Mutating a nanobody against a Panacea domain protein

The target is a Panacea domain-containing protein from Bacillales, possibly just one domain of it. The site is a patch of helices and loops where aromatic and aliphatic side chains lie among polar and charged ones.

Target sequence: MTLNKNGRFNASEVAAYIVQKFNEKGMYLDHLKLQKILYFITLDWVREYGEYPYKQATEMWKLGPVVRSVYSEYRTNGYSQIVEQPTTLIVNNDGMRFGKHEVANFDLPESALVDKVISKYGEMNSFDLVDITHDHSPWKRKEEDIRSGVSNIEYTFDDYQEAINELKW

Starting binder, a nanobody of 116 residues: EVQLVESGGGQVETGGSLRLSCQASGSSFSLRIAAWFRQRPGKEREFVATISSDGGYATYGSSVKGRFTISRDNAKSTVYLQMNSLKPEDTAVYYCYAANLEGYSWGQGTQVTVSS

Predicted starting complex, target first:
Amino acid sequence: MTLNKNGRFNASEVAAYIVQKFNEKGMYLDHLKLQKILYFITLDWVREYGEYPYKQATEMWKLGPVVRSVYSEYRTNGYSQIVEQPTTLIVNNDGMRFGKHEVANFDLPESALVDKVISKYGEMNSFDLVDITHDHSPWKRKEEDIRSGVSNIEYTFDDYQEAINELKW
Amino acid sequence: EVQLVESGGGQVETGGSLRLSCQASGSSFSLRIAAWFRQRPGKEREFVATISSDGGYATYGSSVKGRFTISRDNAKSTVYLQMNSLKPEDTAVYYCYAANLEGYSWGQGTQVTVSS
Repeated sequence: MTLNKNGRFNASEVAAYIVQKFNEKGMYLDHLKLQKILYFITLDWVREYGEYPYKQATEMWKLGPVVRSVYSEYRTNGYSQIVEQPTTLIVNNDGMRFGKHEVANFDLPESALVDKVISKYGEMNSFDLVDITHDHSPWKRKEEDIRSGVSNIEYTFDDYQEAINELKW
Repeated sequence: EVQLVESGGGQVETGGSLRLSCQASGSSFSLRIAAWFRQRPGKEREFVATISSDGGYATYGSSVKGRFTISRDNAKSTVYLQMNSLKPEDTAVYYCYAANLEGYSWGQGTQVTVSS
């Protein structure tokens, strides 16, 4: 697993922010959409700041980009509506606890960027979001490997730059 | 692995109704989002409706909203599409689809023909 040294947040903190925003806006969120929103946040963040928003790598799965740690935390919800972040095992230097990850504390420009992504994609159905990610060259180039079961295929910084150039606004 | 088999297609006049069923075989259907897609003559496969794994939330394509209703019965491993106020433009092969982040399955499709 590759960690991004420049990422200021934990992906779970960004996921918690997304859950909070979907609740505030009364929008439907499931685990498939959550992973796609994380990916689109990463693209806009890399475009704006030239660095990663969170430490965890994004992998290429059959239904598009996935952050594995977020997948593990949210998978017990199945694909029902996510109405709150899960209580999960949090491991740190002091031991283990059950709890909820902190909500990402974005500064004002950062929250404006993230909120714009949520507004742009949040009301789209989850399968349309998957289709967008499949049409991005990095995933499409790896499609045969992904469908044949090759695992641990990660997006690189160059992959993100390529996908950014394919965004539609 | 989940196998999906659609039924309930056929021919109906404009303004009529049909109910499609999709029977899943496999133990994990209740852990998947379910959906209906369709392929109209000469067109690409398009989204029709989706329903959350517990059945609590559904969304629809703009061309069918208000006329079609998706539902599911997880105890019977079945997804339904109630199609009302049918139009000739609804003529298509309708495909059942079930997915989670790890994988997906398509049905083989059922033909719906709406005559003028």

Every structure here is a prediction, and every verdict on binding is drawn from those predictions without any measurement. Numbering runs sequentially along each chain, not by an antibody scheme. Mutations are always in the binder, either in its CDR loops or its framework, and each trial is compared with the working design, the best so far.

1. CDR1 residue I33 rests against the target's L32, Y79 and F127. What does I33R do? Result: Computed binding goes down sharply, and the starting design stays. No reliable complex emerges, probably because a long, charged side chain suits these hydrophobic neighbours badly.

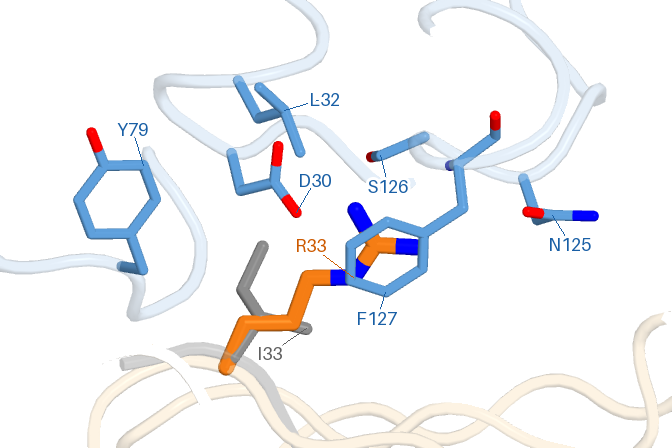
I33R overlaid on the earlier pose, with the old side chain gray, the new one orange, and target residues including L32, Y79 and F127 blue. These views use one predicted model apiece and draw its polar contacts as dashes; the description keeps to bonds found in a majority of the models.

2. T59 in CDR2 grazes target N125. In CDR3, N100 leans on target Y79, while Y104 touches target L63 and hydrogen-bonds to target R147. How does T59R/N100L/Y104S fare? Result: It is a much poorer predicted binder and is dropped. Its placement is uncertain. Losing the tyrosine's contacts may matter, but the three effects cannot be separated.

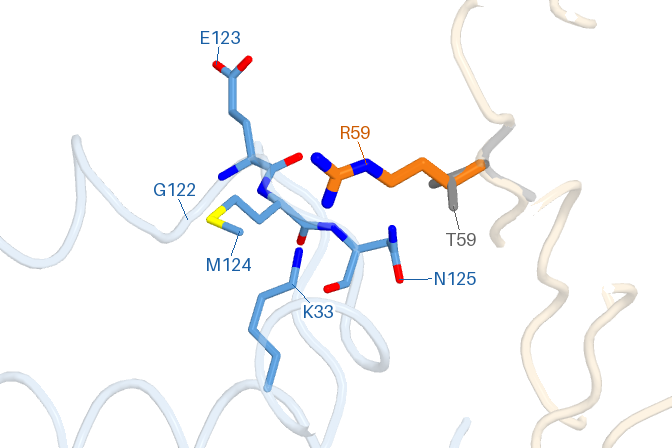
T59R overlaid on the earlier pose, near target E123, M124 and N125.

3. Can Y104H alone, which retains a ring, stand in for the tyrosine against target L63 and R147? Result: Computed binding goes far down, so Y104 stays. The model cannot settle on a bound arrangement. Histidine is shorter and more polar, and may be unable to cover the leucine while reaching the arginine.

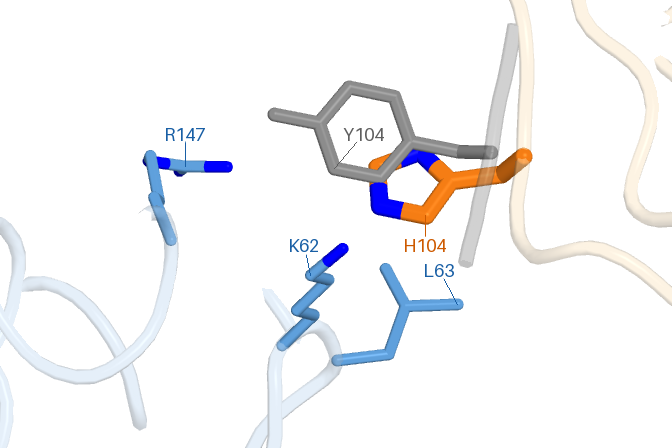
Y104H overlaid on the earlier pose, beside target K62, L63 and R147.

4. Y57 in CDR2 lies against target Y28, and A99 in CDR3 against target F127. What follows from Y57R/A99V? Result: This much poorer predicted binder is set aside. With no dependable structure to inspect, lost aromatic packing and crowding by the branched valine are both possible causes.

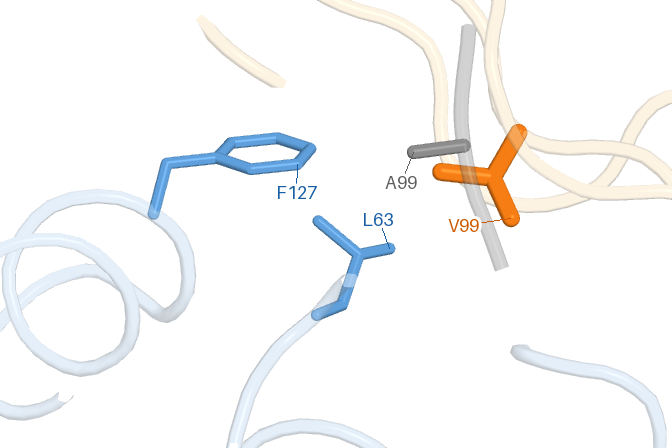
A99V overlaid on the earlier pose, with target L63 and F127.

5. G103 in CDR3 only brushes target K62 and L63. What happens when G103E gives it an acidic side chain? Result: Computed binding goes up, and this becomes the working design. E103 forms a salt bridge with target K62, and binder A99 now meets target L63. Pairing opposite charges is the likely source of the gain.

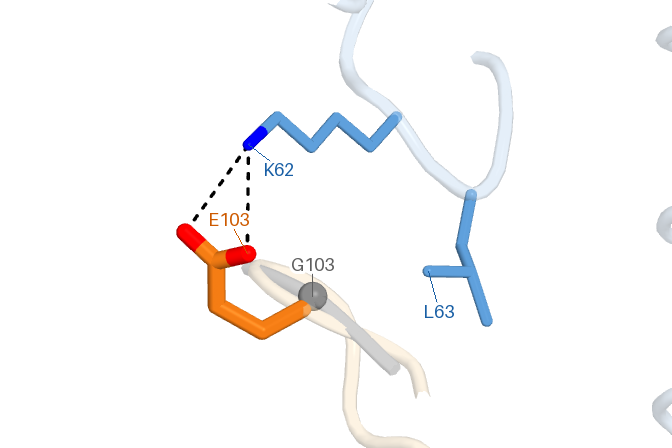
G103E beside target K62 and L63.

6. L101 in CDR3 nestles among target H31, L32, Q35, W61, Y71 and Y79, with a backbone hydrogen bond to the last. Binder Y57 touches target Y28. What does Y57I/L101F bring? Result: The variant is a far poorer predicted binder and is discarded. It finds no convincing placement. The pocket may be particular about leucine's shape, though removing the Y57 ring could also contribute.

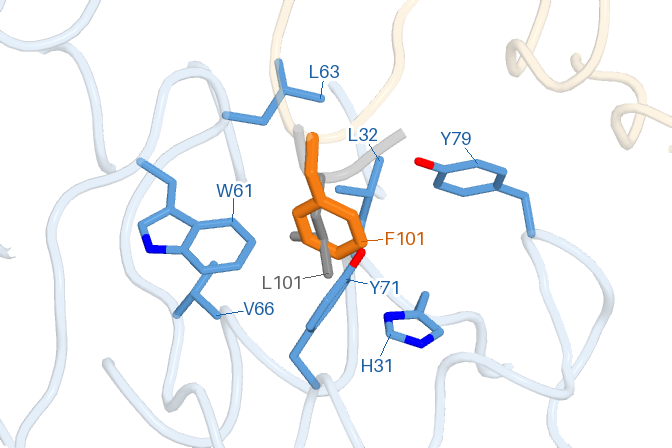
L101F among target H31, L32, W61, Y71 and Y79.

7. L31 in CDR1 skims target Y79, S53 in CDR2 hydrogen-bonds to the backbone of target Y79 and S80, and framework Y97 contacts target F127. Where does L31G/S53A/Y97W lead? Result: Computed binding goes down, and the working design stands. A53 keeps the backbone-to-backbone bond with target Y79 but lacks serine's hydroxyl bonds, and binder S52 gains contact with target Y28. Target F127 touches binder W97 and W106 but parts from binder I33, A35 and T50. The losses may outweigh the gains, with no single mutation clearly responsible.

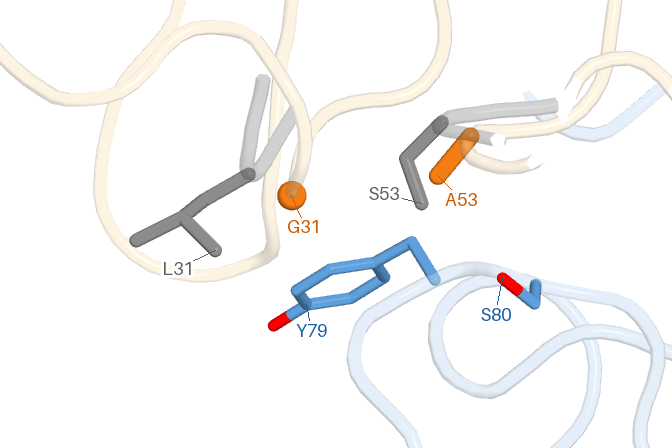
S53A and L31G with target Y79 and S80.

8. A35 in CDR1 touches target F127, and L101 fills the pocket around target L32 and Y71. How does A35P/L101V compare? Result: It is a much poorer predicted binder, and neither mutation is kept. No trustworthy complex is obtained. Proline could disturb the binder's strand, and the shorter valine could leave the pocket underfilled.

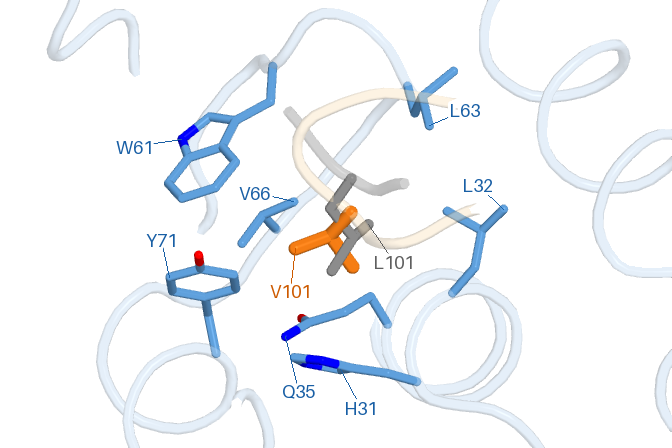
L101V among target H31, L32, Q35, W61 and Y71.

9. Binder S53 bonds to the backbone of target Y79 and S80, while binder E103 pairs with target K62. What is the effect of S53Y/E103T? Result: Computed binding goes down steeply, and the pair is dropped. The binding geometry is unresolved. Threonine cannot make the salt bridge, and tyrosine may be too bulky so near the target's backbone.

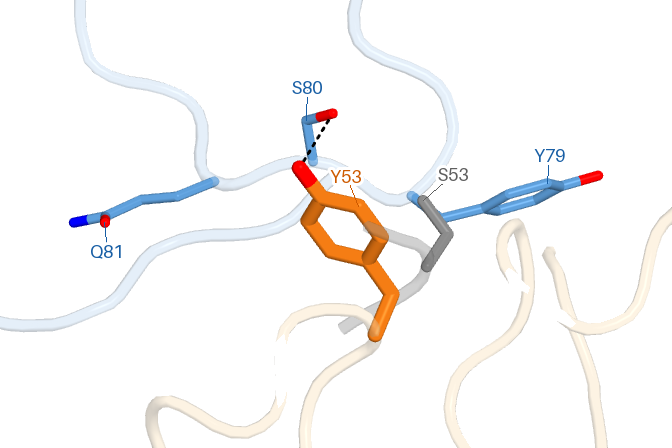
S53Y beside target Y79, S80 and Q81.

10. T50 in CDR2 and framework Y97 both touch target F127, and S53 bonds to the target loop at Y79 and S80. What comes of T50E/S53A/Y97W? Result: It is a far better predicted binder and becomes the working design, carrying G103E along. E50 lies against target N125 and hydrogen-bonds to both the backbone and side chain of target S126. W97 covers target S126 and F127, while A53 touches target Y79 without hydrogen bonds. Among other shifts, binder I33 trades target F127 for S126, and binder W106 replaces A35 against that phenylalanine. Since trial 7 shares the other two mutations, the glutamate's bonds plausibly matter, despite the like charge of target D30 nearby.

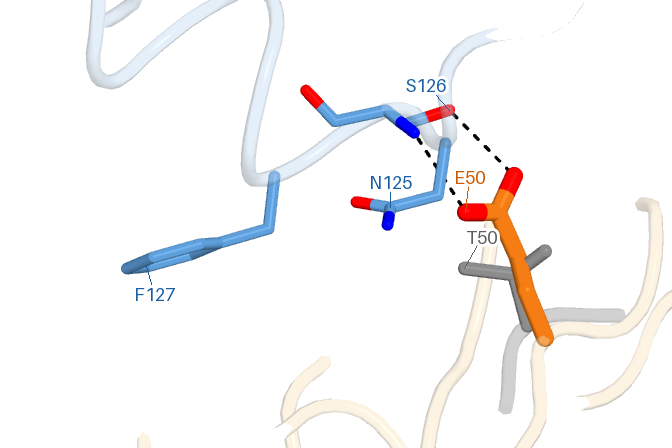
T50E with target N125, S126 and F127.

11. Binder I33 now touches target L32, Y79 and S126. E102 in CDR3 rests on target W61 and hydrogen-bonds to target Y71. What does I33W/E102Q do? Result: Computed binding goes far down, so both are left behind. The binder cannot be placed reliably. Tryptophan may overfill its space, or glutamine may be a weaker hydrogen-bond acceptor than the charged glutamate.

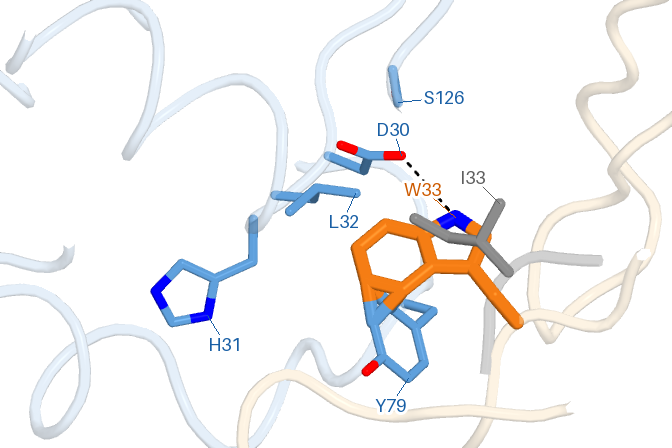
I33W near target D30, L32, Y79 and S126.

12. Binder N100 sits against target Y79. Does N100T, exchanging one small polar residue for another, matter? Result: The variant is a much poorer predicted binder, and N100 stays. T100 loses that contact and only grazes target L63. Asparagine's shape may suit the tyrosine, or help position the neighbouring binder residue L101.

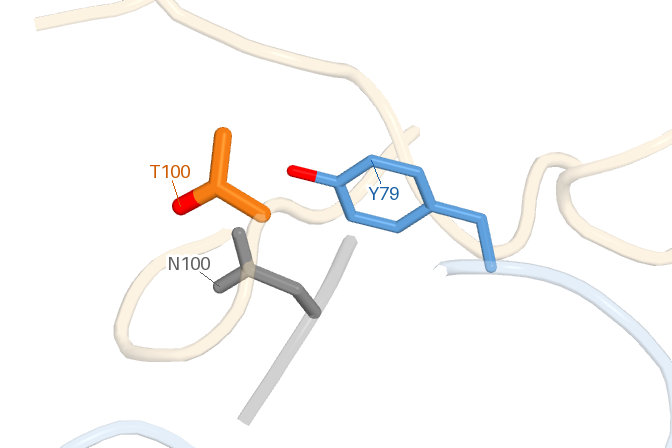
N100T with target Y79.

13. Binder E102 contacts target W61 and Y71, both aromatic. How does E102Y fare in their company? Result: Computed binding goes down a long way, and glutamate is retained. Y102 lies against both rings and still hydrogen-bonds to target Y71, so the contacts do not explain the drop.

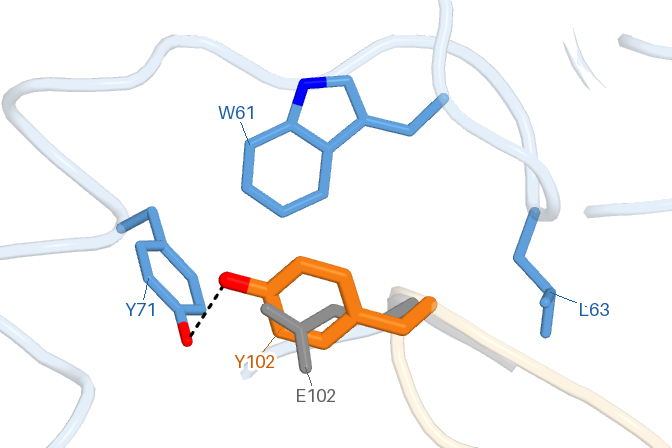
E102Y beside target W61, L63 and Y71.

14. Binder E50 touches target N125 and bonds to target S126, close to the acidic target D30. What if E50T restores the original residue? Result: The reversion is a far poorer predicted binder and is not kept. No well-defined complex remains. This isolates E50 as important in the working design, probably through its hydrogen bonds, although the starting design docks with threonine there.

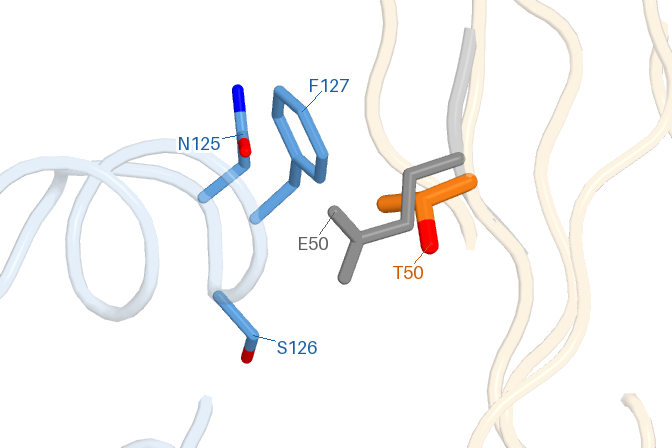
E50T with target N125, S126 and F127.

15. Binder L31 has only glancing contact with target Y79, and S52 in CDR2 touches target Y28. What follows from L31D/S52I? Result: Computed binding goes down, leaving the working design in place. D31 remains peripheral, I52 reaches target Y28 and S80, and binder A53 regains its backbone bond to target Y79. These added contacts leave the decline unexplained.

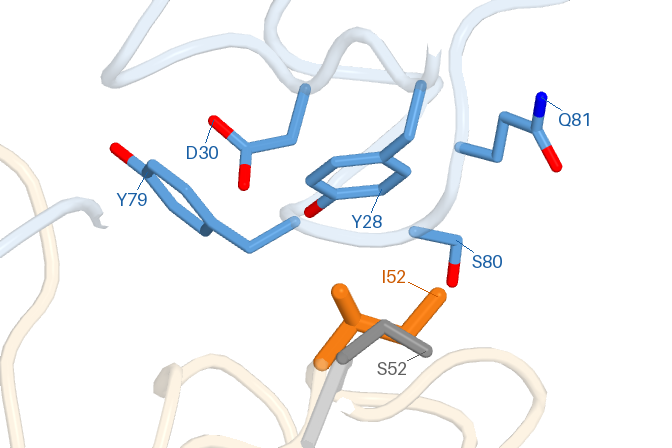
S52I near target Y28, D30, Y79 and S80.

16. Binder E50 hydrogen-bonds to target S126, and binder N100 meets target Y79. How does the nonpolar pair E50L/N100A do? Result: It is a much poorer predicted binder and is rejected. Its position on the target is unclear. Leucine cannot supply glutamate's hydrogen bonds and alanine has little reach, so both may hurt, in line with trials 12 and 14.

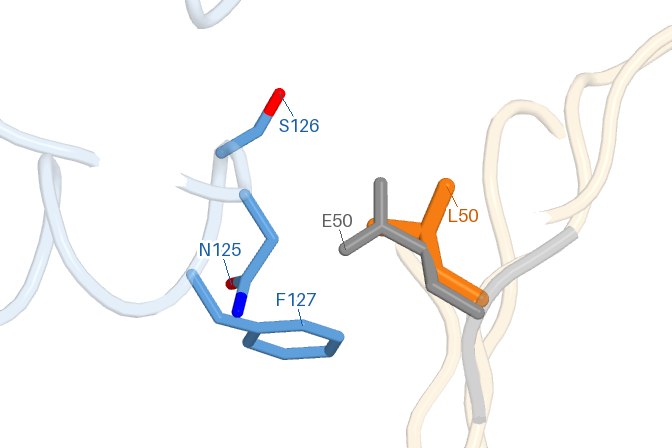
E50L with target N125, S126 and F127.

17. Binder I33 lies among target L32, Y79 and S126. What happens when I33L moves the side chain's branch point? Result: Computed binding goes down sharply, and isoleucine stays. L33 keeps target L32 and Y79 but meets target D30 instead of S126. Binder W97 also loses target S126, though binder A53 recovers its backbone bond to target Y79. The packing here seems to depend on shape as well as hydrophobicity.

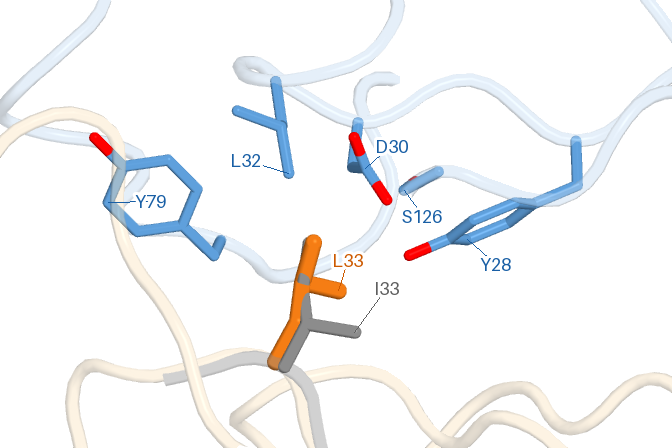
I33L among target D30, L32, Y79 and S126.

18. In CDR1, L31 scarcely reaches target Y79, and R32 has no consistent contact with the target. What does L31G/R32Y change? Result: It is a better predicted binder and becomes the working design. G31 still only brushes target Y79 and Y32 finds no lasting partner, so contacts offer no explanation. An effect on loop shape is possible, but neither mutation can be credited alone.

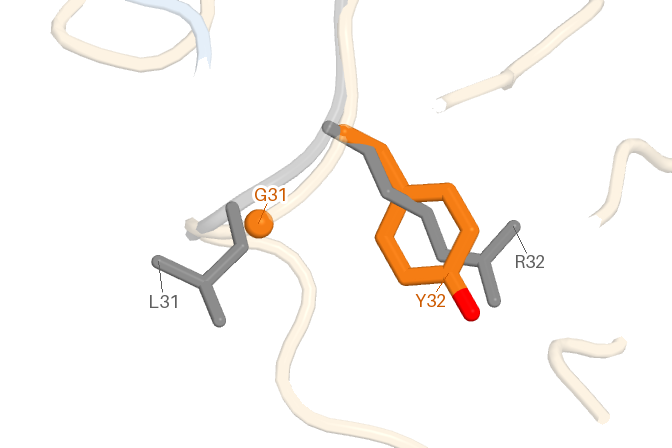
L31G and R32Y, with no target residue near enough to be drawn.

The best design overall comes from trial 18 and carries L31G/R32Y/T50E/S53A/Y97W/G103E. It is a far better predicted binder than the start, with a confidently modelled interface.

Final sequence: EVQLVESGGGQVETGGSLRLSCQASGSSFSGYIAAWFRQRPGKEREFVAEISADGGYATYGSSVKGRFTISRDNAKSTVYLQMNSLKPEDTAVYYCWAANLEEYSWGQGTQVTVSS

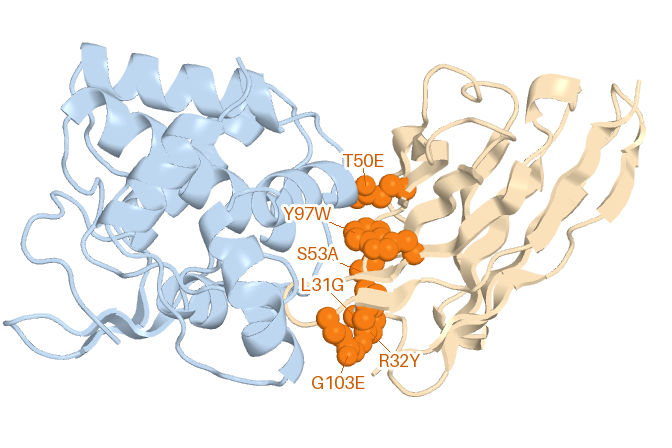
The whole final complex, with the target pale blue, the binder pale orange and side chains that differ from the start as orange spheres.

So what does this target want from a binder? The predictions favor glutamate at binder position 50, hydrogen-bonding to target S126, and isoleucine at 33, fitted against target L32, Y79 and S126. In CDR3 they favor asparagine at 100 against target Y79, glutamate at 102 bonding to target Y71, and tyrosine at 104 spanning target L63 and R147. Leucine at 101 fills the pocket around target L32 and Y71, though it is only ever changed alongside other residues. Glutamate at 103 helps when introduced, but its salt bridge to target K62 is not among the final design's contacts.

Around this core, aromatic framework residues F37, W97 and W106 meet target F127, while binder S52 and Y57 cover target Y28 and binder D54 bonds to target S80. The predictions disfavor even modest swaps in the core, such as I33L, N100T and Y104H, and they do not reliably reward larger side chains that add contact, as E102Y shows.